# Nanobody substitutions against a MOSC domain-containing protein

The target is a MOSC domain-containing protein from Campylobacterales.

Target sequence: MKIANVLYVKVGIVTSTKLENSKRKELVSGIKKYPVSKAYLTKTGFIDDFQADLAHHGGENKALFLFSQLTFQKINSHFNNIFDMTNMAYFGENLILSDICEKDICIGDVLKIGETKVQITQPRQPCWKLSVNTNQKEMTKFIFDSGFTGFYAKVLKEGEISQNDEVILEKRTNPNLTIEKLNQLIAFPISDESLVLEALNCKDLGKPFLESLAKKYKLKEKDEQFLSYHE

Starting nanobody, numbered sequentially along the chain: QVQLVESGGGLVQPGGSLRLSCAASGSTSIFDVMGWYRQAPGEQRESVASMSRYGMTYYADSVKGRFTISRDNAKNTVALQMNSLKPEDTAVYYCHALNWYGDSAIHYWGQGTQVTVSS

A model of the two together, with the target as the first chain:
Amino acid sequence: MKIANVLYVKVGIVTSTKLENSKRKELVSGIKKYPVSKAYLTKTGFIDDFQADLAHHGGENKALFLFSQLTFQKINSHFNNIFDMTNMAYFGENLILSDICEKDICIGDVLKIGETKVQITQPRQPCWKLSVNTNQKEMTKFIFDSGFTGFYAKVLKEGEISQNDEVILEKRTNPNLTIEKLNQLIAFPISDESLVLEALNCKDLGKPFLESLAKKYKLKEKDEQFLSYHE
Amino acid sequence: QVQLVESGGGLVQPGGSLRLSCAASGSTSIFDVMGWYRQAPGEQRESVASMSRYGMTYYADSVKGRFTISRDNAKNTVALQMNSLKPEDTAVYYCHALNWYGDSAIHYWGQGTQVTVSS
Repeated sequence: MKIANVLYVKVGIVTSTKLENSKRKELVSGIKKYPVSKAYLTKTGFIDDFQADLAHHGGENKALFLFSQLTFQKINSHFNNIFDMTNMAYFGENLILSDICEKDICIGDVLKIGETKVQITQPRQPCWKLSVNTNQKEMTKFIFDSGFTGFYAKVLKEGEISQNDEVILEKRTNPNLTIEKLNQLIAFPISDESLVLEALNCKDLGKPFLESLAKKYKLKEKDEQFLSYHE
Repeated sequence: QVQLVESGGGLVQPGGSLRLSCAASGSTSIFDVMGWYRQAPGEQRESVASMSRYGMTYYADSVKGRFTISRDNAKNTVALQMNSLKPEDTAVYYCHALNWYGDSAIHYWGQGTQVTVSS
């Protein structure tokens, strides 16, 4: 069933600039993702991103980063509309998708996009680089506390993705584990114990996110103490 | 010292409404999470609703569509608007706040306020 269209495809471009007055080959090297009409997706990411993957350590579970137009607009609204989704990838996104957002996508979902098939692995976990890349001090915390994270996929079938390609949901195995729900679980770890346990046992969930969730959730069966303060 | 003080509890008839409020004192920083838990006699404490600093919410299935959580970060307050109340909503309601410190958290709890839904 069609659930979205690819509005933008963005790939990393290695930019190099020699600094004036330097005796060394000091290159100002930046990896910024810019819109293209199409790109070829491999198991490790878009070929152009792969060529520019200098310090990238995402692995196959983070081969493709998907972002919602709706989510982009919500972030933009909070920050006075200073971000242009037709420009560089402020949030690191490879794709901007129409119609869906974090509430509409589940862990393990298999999506057909152009020639490819991908499987959703986890929410993006925001880090300090988001605040640097957007020049907004509060961006990292805002993304975490809002749940406007975007989500990663691994690649099941390689191929080309083009702007305006349809996004087709082919398989859903984990209907309770939306990206939105996972963002809630990691933010509110004592809120929904049964869903936390379901997530921790989910084979399709990316290990980095699973480990973060497990750290925030502590099992009581070993008589471990969870401290509540009255102060 | 951080203290959370609830208000707004009471006795109400089925179908009625109440608004709970909680004010925090002793903290100069905005809490990462504020929310409400409840406990009926002989039952475990359960989460009712939570809200992060920037508006992500959680609601228990039993209260979705009937309860609305809100925060005022400038005043360090959280509120719970409870509509269409049912007898099973009868419980002591506790204000909760949380600050993250790395991978651990410090939880704060209020004293509780009784909500009774009865004819």

All structures and outcomes here are computed, not measured in experiments.

## CDR2 and the end of CDR3

Is it correct that Y58K outperforms the starting design, our first reference?

Prediction: No, it falls far short. The binder's Tyr58 lies against target Phe188, Ser191 and Asp192 and hydrogen-bonds to the Ser191 backbone. With lysine, no reliable complex emerges. A positive charge may suit this partly nonpolar patch poorly, especially near target Lys181.

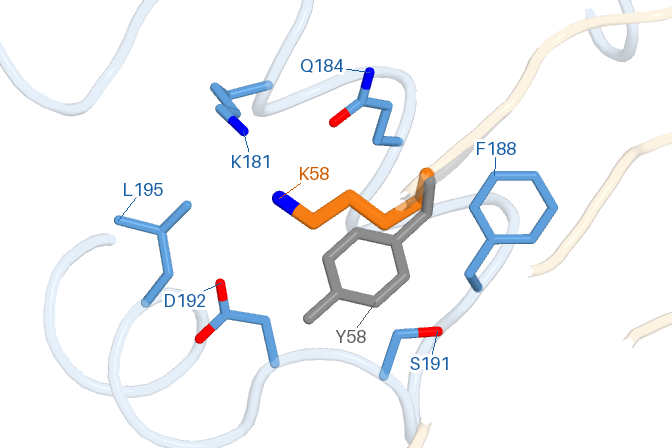
Y58K overlaid on the reference pose near target Phe188, Ser191 and Asp192, with the old side chain gray, the new one orange and target residues blue. Only one of the repeated predictions is pictured each time, with dashes for its possible hydrogen bonds; a bond that most other predictions lack is treated as absent in the text.

Is Y108H a gain, a loss or neutral for binding?

Prediction: Neutral, so the reference stays. Neither tyrosine nor histidine at this CDR3 position holds a steady contact. The binder's neighboring Trp109 leaves target His230 at no apparent cost.

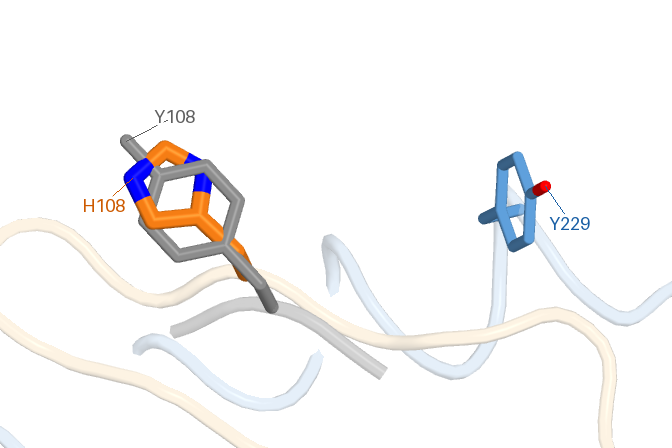
Y108H with target Tyr229.

## Around target Phe188 and Ile190

How does V33I+M51V affect the favorability of binding?

Prediction: It drops sharply. Binder position 33, in CDR1, still rests on target Phe188, and position 51, in CDR2, still only grazes it. However, the binder's Ser47 loses target Ser191, and its Tyr58 loses both the Ser191 hydrogen bond and the Asp192 contact. The fit may have shifted, but neither substitution can be blamed individually.

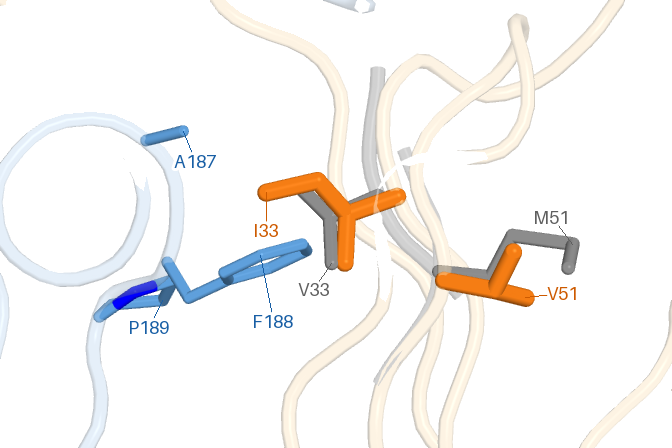
V33I+M51V with target Ala187, Phe188 and Pro189.

Is binding worse or better with S50P?

Prediction: Better, and this design becomes the reference. Like serine, proline at this CDR2 position touches target Phe188. The binder's Arg53 gains a salt bridge to target Asp145, while its Tyr58 gives up the Ser191 hydrogen bond and meets target Lys181. Proline's rigid, nonpolar ring plausibly suits the aromatic partner and steadies CDR2.

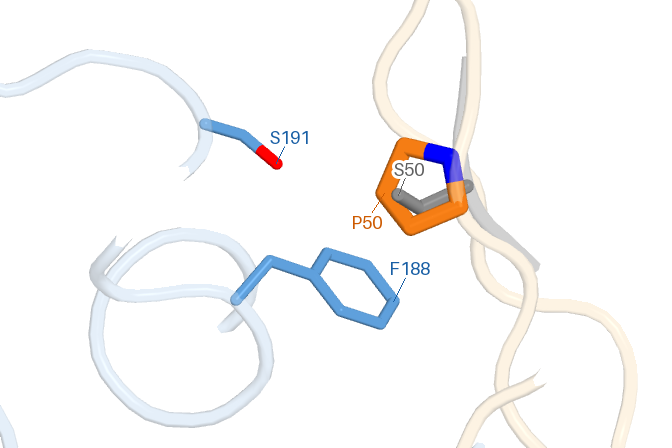
S50P with target Phe188 and Ser191.

Can you tell me whether H107Q improves or worsens binding?

Prediction: It improves binding and is carried forward. In CDR3, the binder's His107 presses on target Asp223, whereas glutamine only brushes Ile190, Leu219 and Asp223. The benefit seems indirect, perhaps from the loop resettling: the binder's Gly102 backbone now hydrogen-bonds to target Lys216, and its Asp103 to target Ser212.

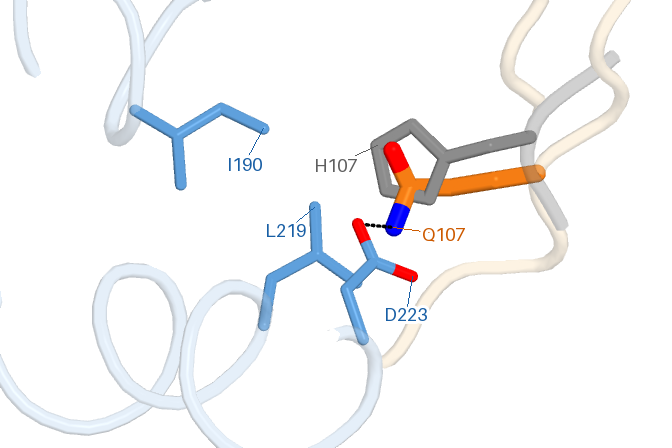
H107Q with target Ile190, Leu219 and Asp223.

## Between target Asp145 and Phe188

Could you say whether S52L is favorable for binding?

Prediction: No, it is strongly unfavorable. The binder's Ser52, in CDR2, sits against target Asp145 and Phe188 and hydrogen-bonds to the Asp145 backbone. Leucine leaves the docking uncertain, probably because it is bulkier and has no hydroxyl.

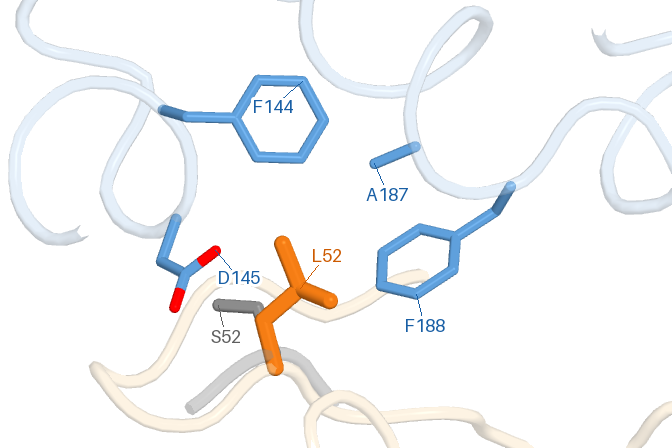
S52L with target Phe144, Asp145, Ala187 and Phe188.

Is it correct that V33W outperforms the reference?

Prediction: No, it does much worse. The binder's Val33 nestles against target Phe188, but tryptophan yields no dependable binding mode. Its large ring system probably cannot fit where valine does.

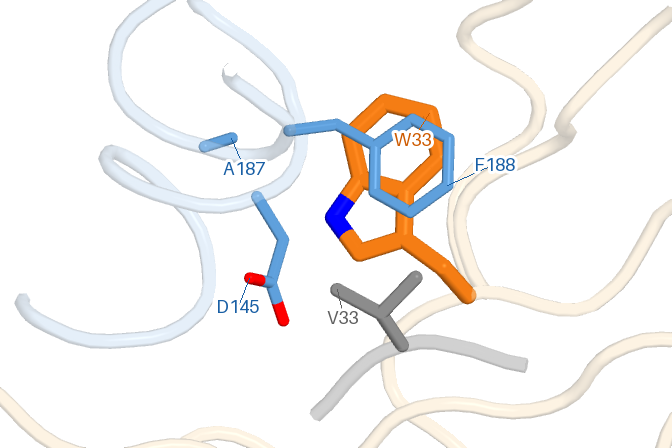
V33W with target Asp145, Ala187 and Phe188.

Is S52T+R53Y a gain, a loss or neutral?

Prediction: A gain, giving a new reference. The binder's Thr52 preserves serine's contacts, including the hydrogen bond to target Asp145. Its Tyr53 lies along target Lys141 as arginine did, but without the clash of like charges. The backbones of binder Tyr53 and Tyr54 also gain hydrogen bonds to Asp145. Charge relief and these bonds may both help, though the substitutions' shares cannot be separated.

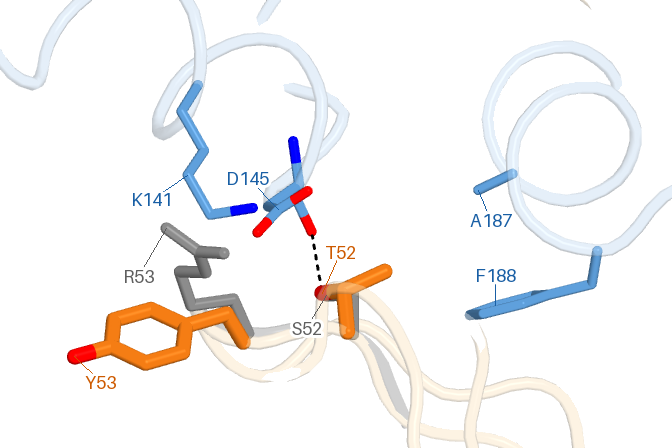
S52T+R53Y with target Lys141, Asp145, Ala187 and Phe188.

How does the reversion P50S affect the favorability of binding?

Prediction: It falls steeply. Serine still touches target Phe188, but the binder's Tyr58 loses target Gln184 and Asp192, including a hydrogen bond to the latter. New contacts from binder Met56 to target Asp145 and Ala187 do not compensate. This supports the idea that proline positions CDR2.

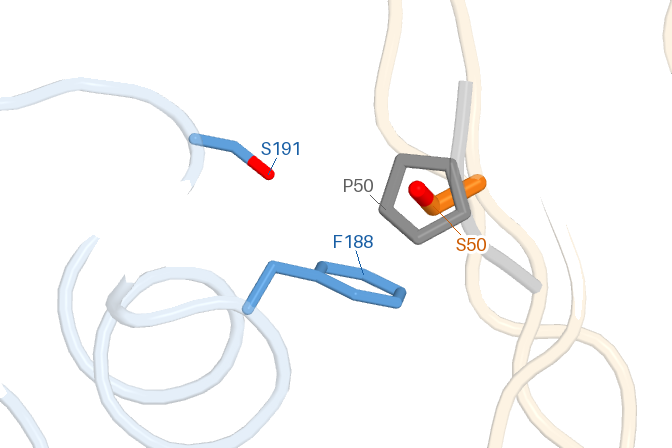
P50S with target Phe188 and Ser191.

## CDR3 and CDR1

Is binding worse or better with L98T?

Prediction: Worse. The binder's Leu98, in CDR3, only skims target Leu219, and threonine makes no lasting contact. The hydrogen bond from binder Gly102 to target Lys216 also disappears, despite gains elsewhere. Leucine may therefore matter mainly by supporting the loop's shape.

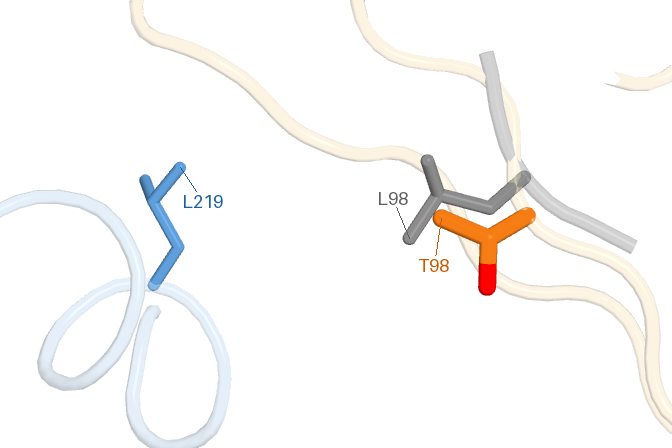
L98T with target Leu219.

Does D32M improve or worsen binding?

Prediction: It worsens binding greatly. The binder's Asp32, in CDR1, forms a salt bridge with target Lys141. Uncharged methionine cannot do so, which may be why the nanobody finds no well-defined placement.

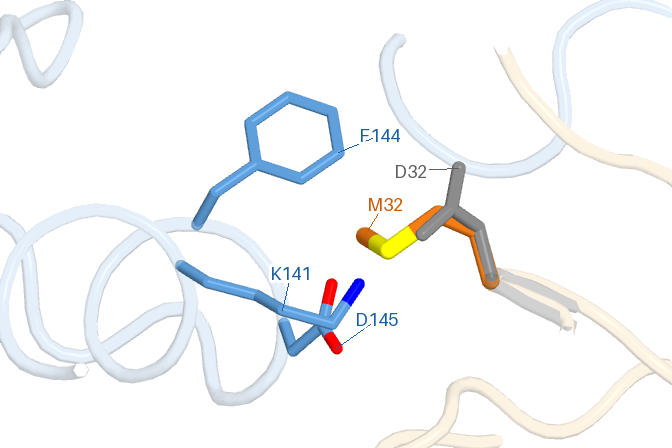
D32M overlaid on the reference pose near target Lys141, Phe144 and Asp145.

## Along CDR2

Could you say whether M56S is a favorable change?

Prediction: No, it is very unfavorable. The binder's Met56 spans target Asp145, Ser146, Asn183, Gln184 and Phe188. With serine, no convincing complex forms. A short, polar side chain presumably leaves that space unfilled.

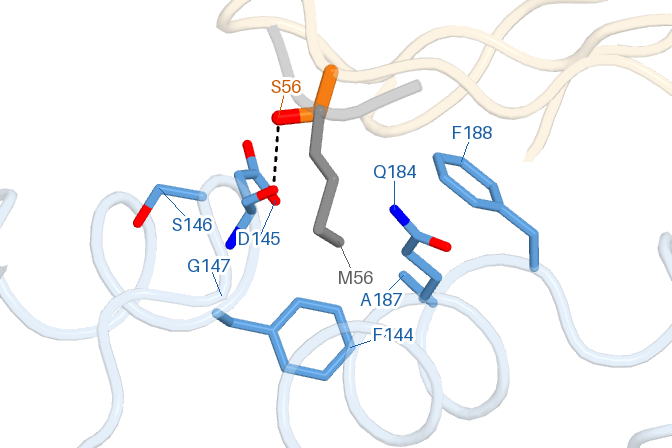
M56S with target Asp145, Ser146, Gln184 and Phe188.

Is it correct that T52I outperforms the reference?

Prediction: No, it underperforms badly, with no trustworthy pose. Isoleucine branches like threonine but replaces the hydroxyl with a larger nonpolar group, so it cannot supply the side-chain hydrogen bond to the target's Asp145 backbone. Together with the leucine design, this suggests the site needs a small hydroxyl-bearing residue.

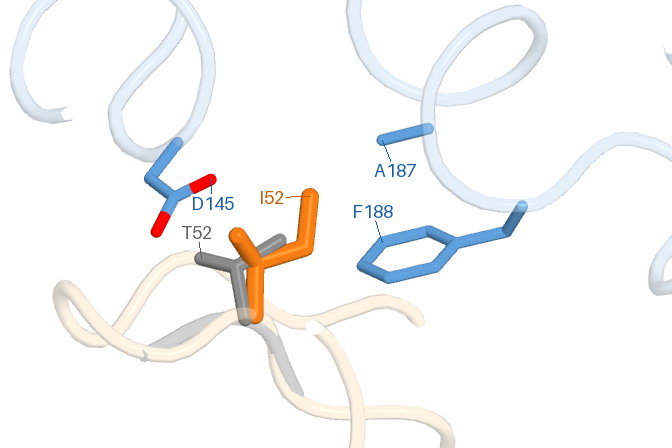
T52I overlaid on the reference pose near target Asp145, Ala187 and Phe188.

Is Y54L a gain, a loss or neutral?

Prediction: A large loss. The binder's Tyr54 lies against target His78, Glu138, Lys141, Phe142 and Asp145, with a side-chain hydrogen bond to Glu138. The leucine design has no clear docking position, probably because it lacks both the broad ring and the hydroxyl.

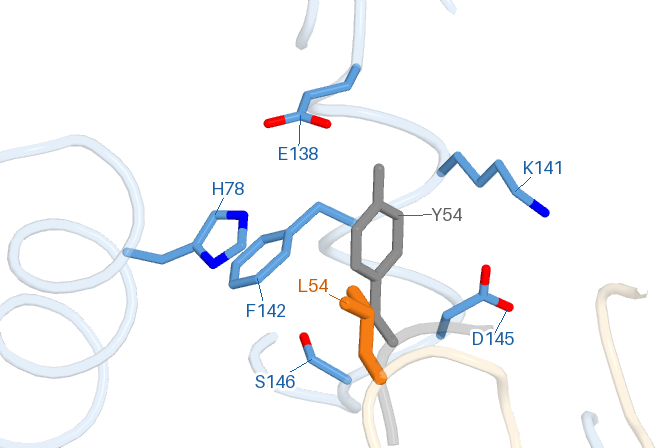
Y54L with target His78, Glu138, Lys141, Phe142 and Asp145.

How does Y58M affect the favorability of binding?

Prediction: It is essentially unchanged, so tyrosine stays. Methionine keeps the contacts with target Gln184 and Phe188 and adds Leu185, while losing Lys181 and the Asp192 hydrogen bond. The binder's Tyr37 also regains target Ile190. Given the earlier lysine result, uncharged bulk seems more important here than that hydrogen bond.

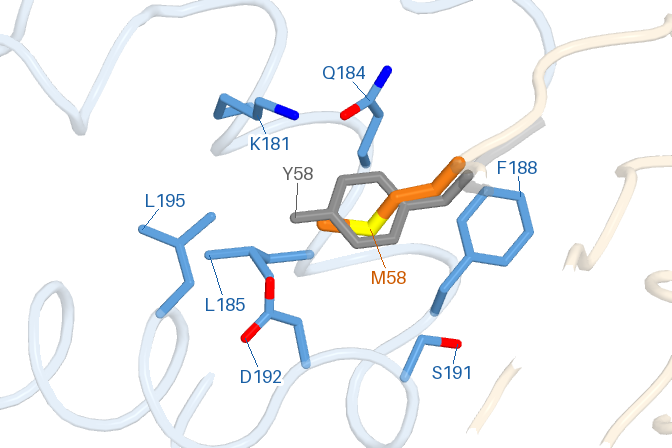
Y58M with target Lys181, Gln184, Leu185, Phe188 and Asp192.

## Across the three loops

Is binding worse or better with D32W?

Prediction: Much worse, with no credible bound arrangement. Like methionine, tryptophan removes the binder's salt bridge to target Lys141. Similar results from two differently shaped replacements point toward the missing charge, though added bulk could contribute.

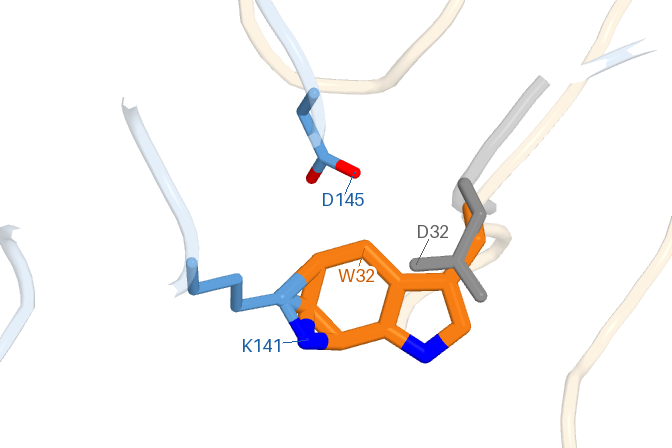
D32W with target Lys141 and Asp145.

Can you tell me whether P50S+S104G improves or worsens binding?

Prediction: It worsens binding considerably. Binder position 104, in CDR3, merely trades a glancing contact with target Lys222 for one with Leu219. Ser50 still touches target Phe188, but the binder's Tyr53 and Thr57 lose backbone hydrogen bonds to target Asp145 and Gln184, respectively. P50S alone already causes a large loss, so glycine's own effect is unclear.

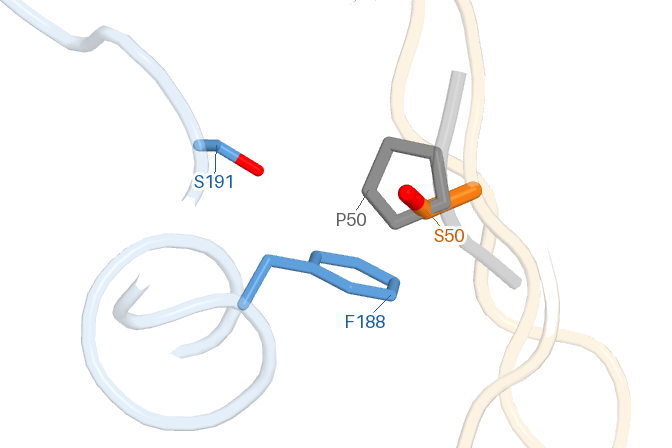
P50S with target Phe188 and Ser191.

## The whole interface

The best design carries S50P+S52T+R53Y+H107Q and is predicted to bind far better than the starting nanobody, with a confidently modeled interface.

Final sequence: QVQLVESGGGLVQPGGSLRLSCAASGSTSIFDVMGWYRQAPGEQRESVAPMTYYGMTYYADSVKGRFTISRDNAKNTVALQMNSLKPEDTAVYYCHALNWYGDSAIQYWGQGTQVTVSS

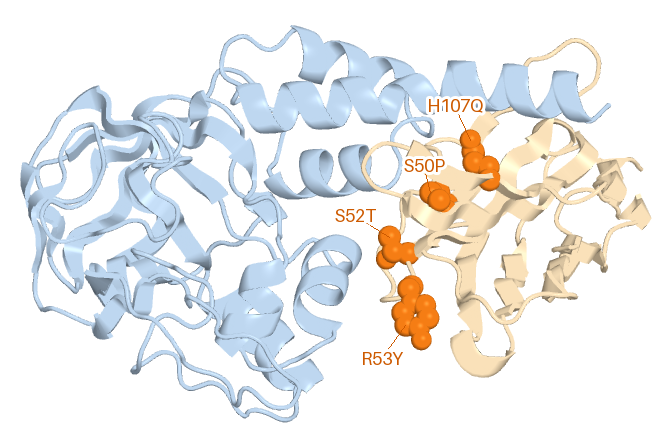
The final complex, with the target pale blue, the binder pale orange and side chains that differ from the start as orange spheres.

The predictions favor a binder that surrounds target Phe188 with compact Val33, rigid Pro50, long, nonpolar Met56 and a sizable uncharged residue at 58, either tyrosine or methionine.

Along the target's Glu138 to Asp145 stretch, they favor an acidic binder residue at 32 to pair with Lys141, a small hydroxyl-bearing residue at 52, and tyrosine at 54. Tyrosine at 53 is favored in combination with Thr52.

In CDR3, they favor Leu98 and Gln107, which appear to help binder Gly102 reach target Lys216, while the binder's Trp100 lies against target Pro189, Lys216 and Leu219. Position 108 accepts tyrosine or histidine.

The changes they disfavor in the binder are a bulky ring at 33, larger nonpolar residues at 52, lysine at 58, loss of the acid at 32, smaller side chains at 54, 56 or 98, a return to serine at 50, and the pair V33I+M51V.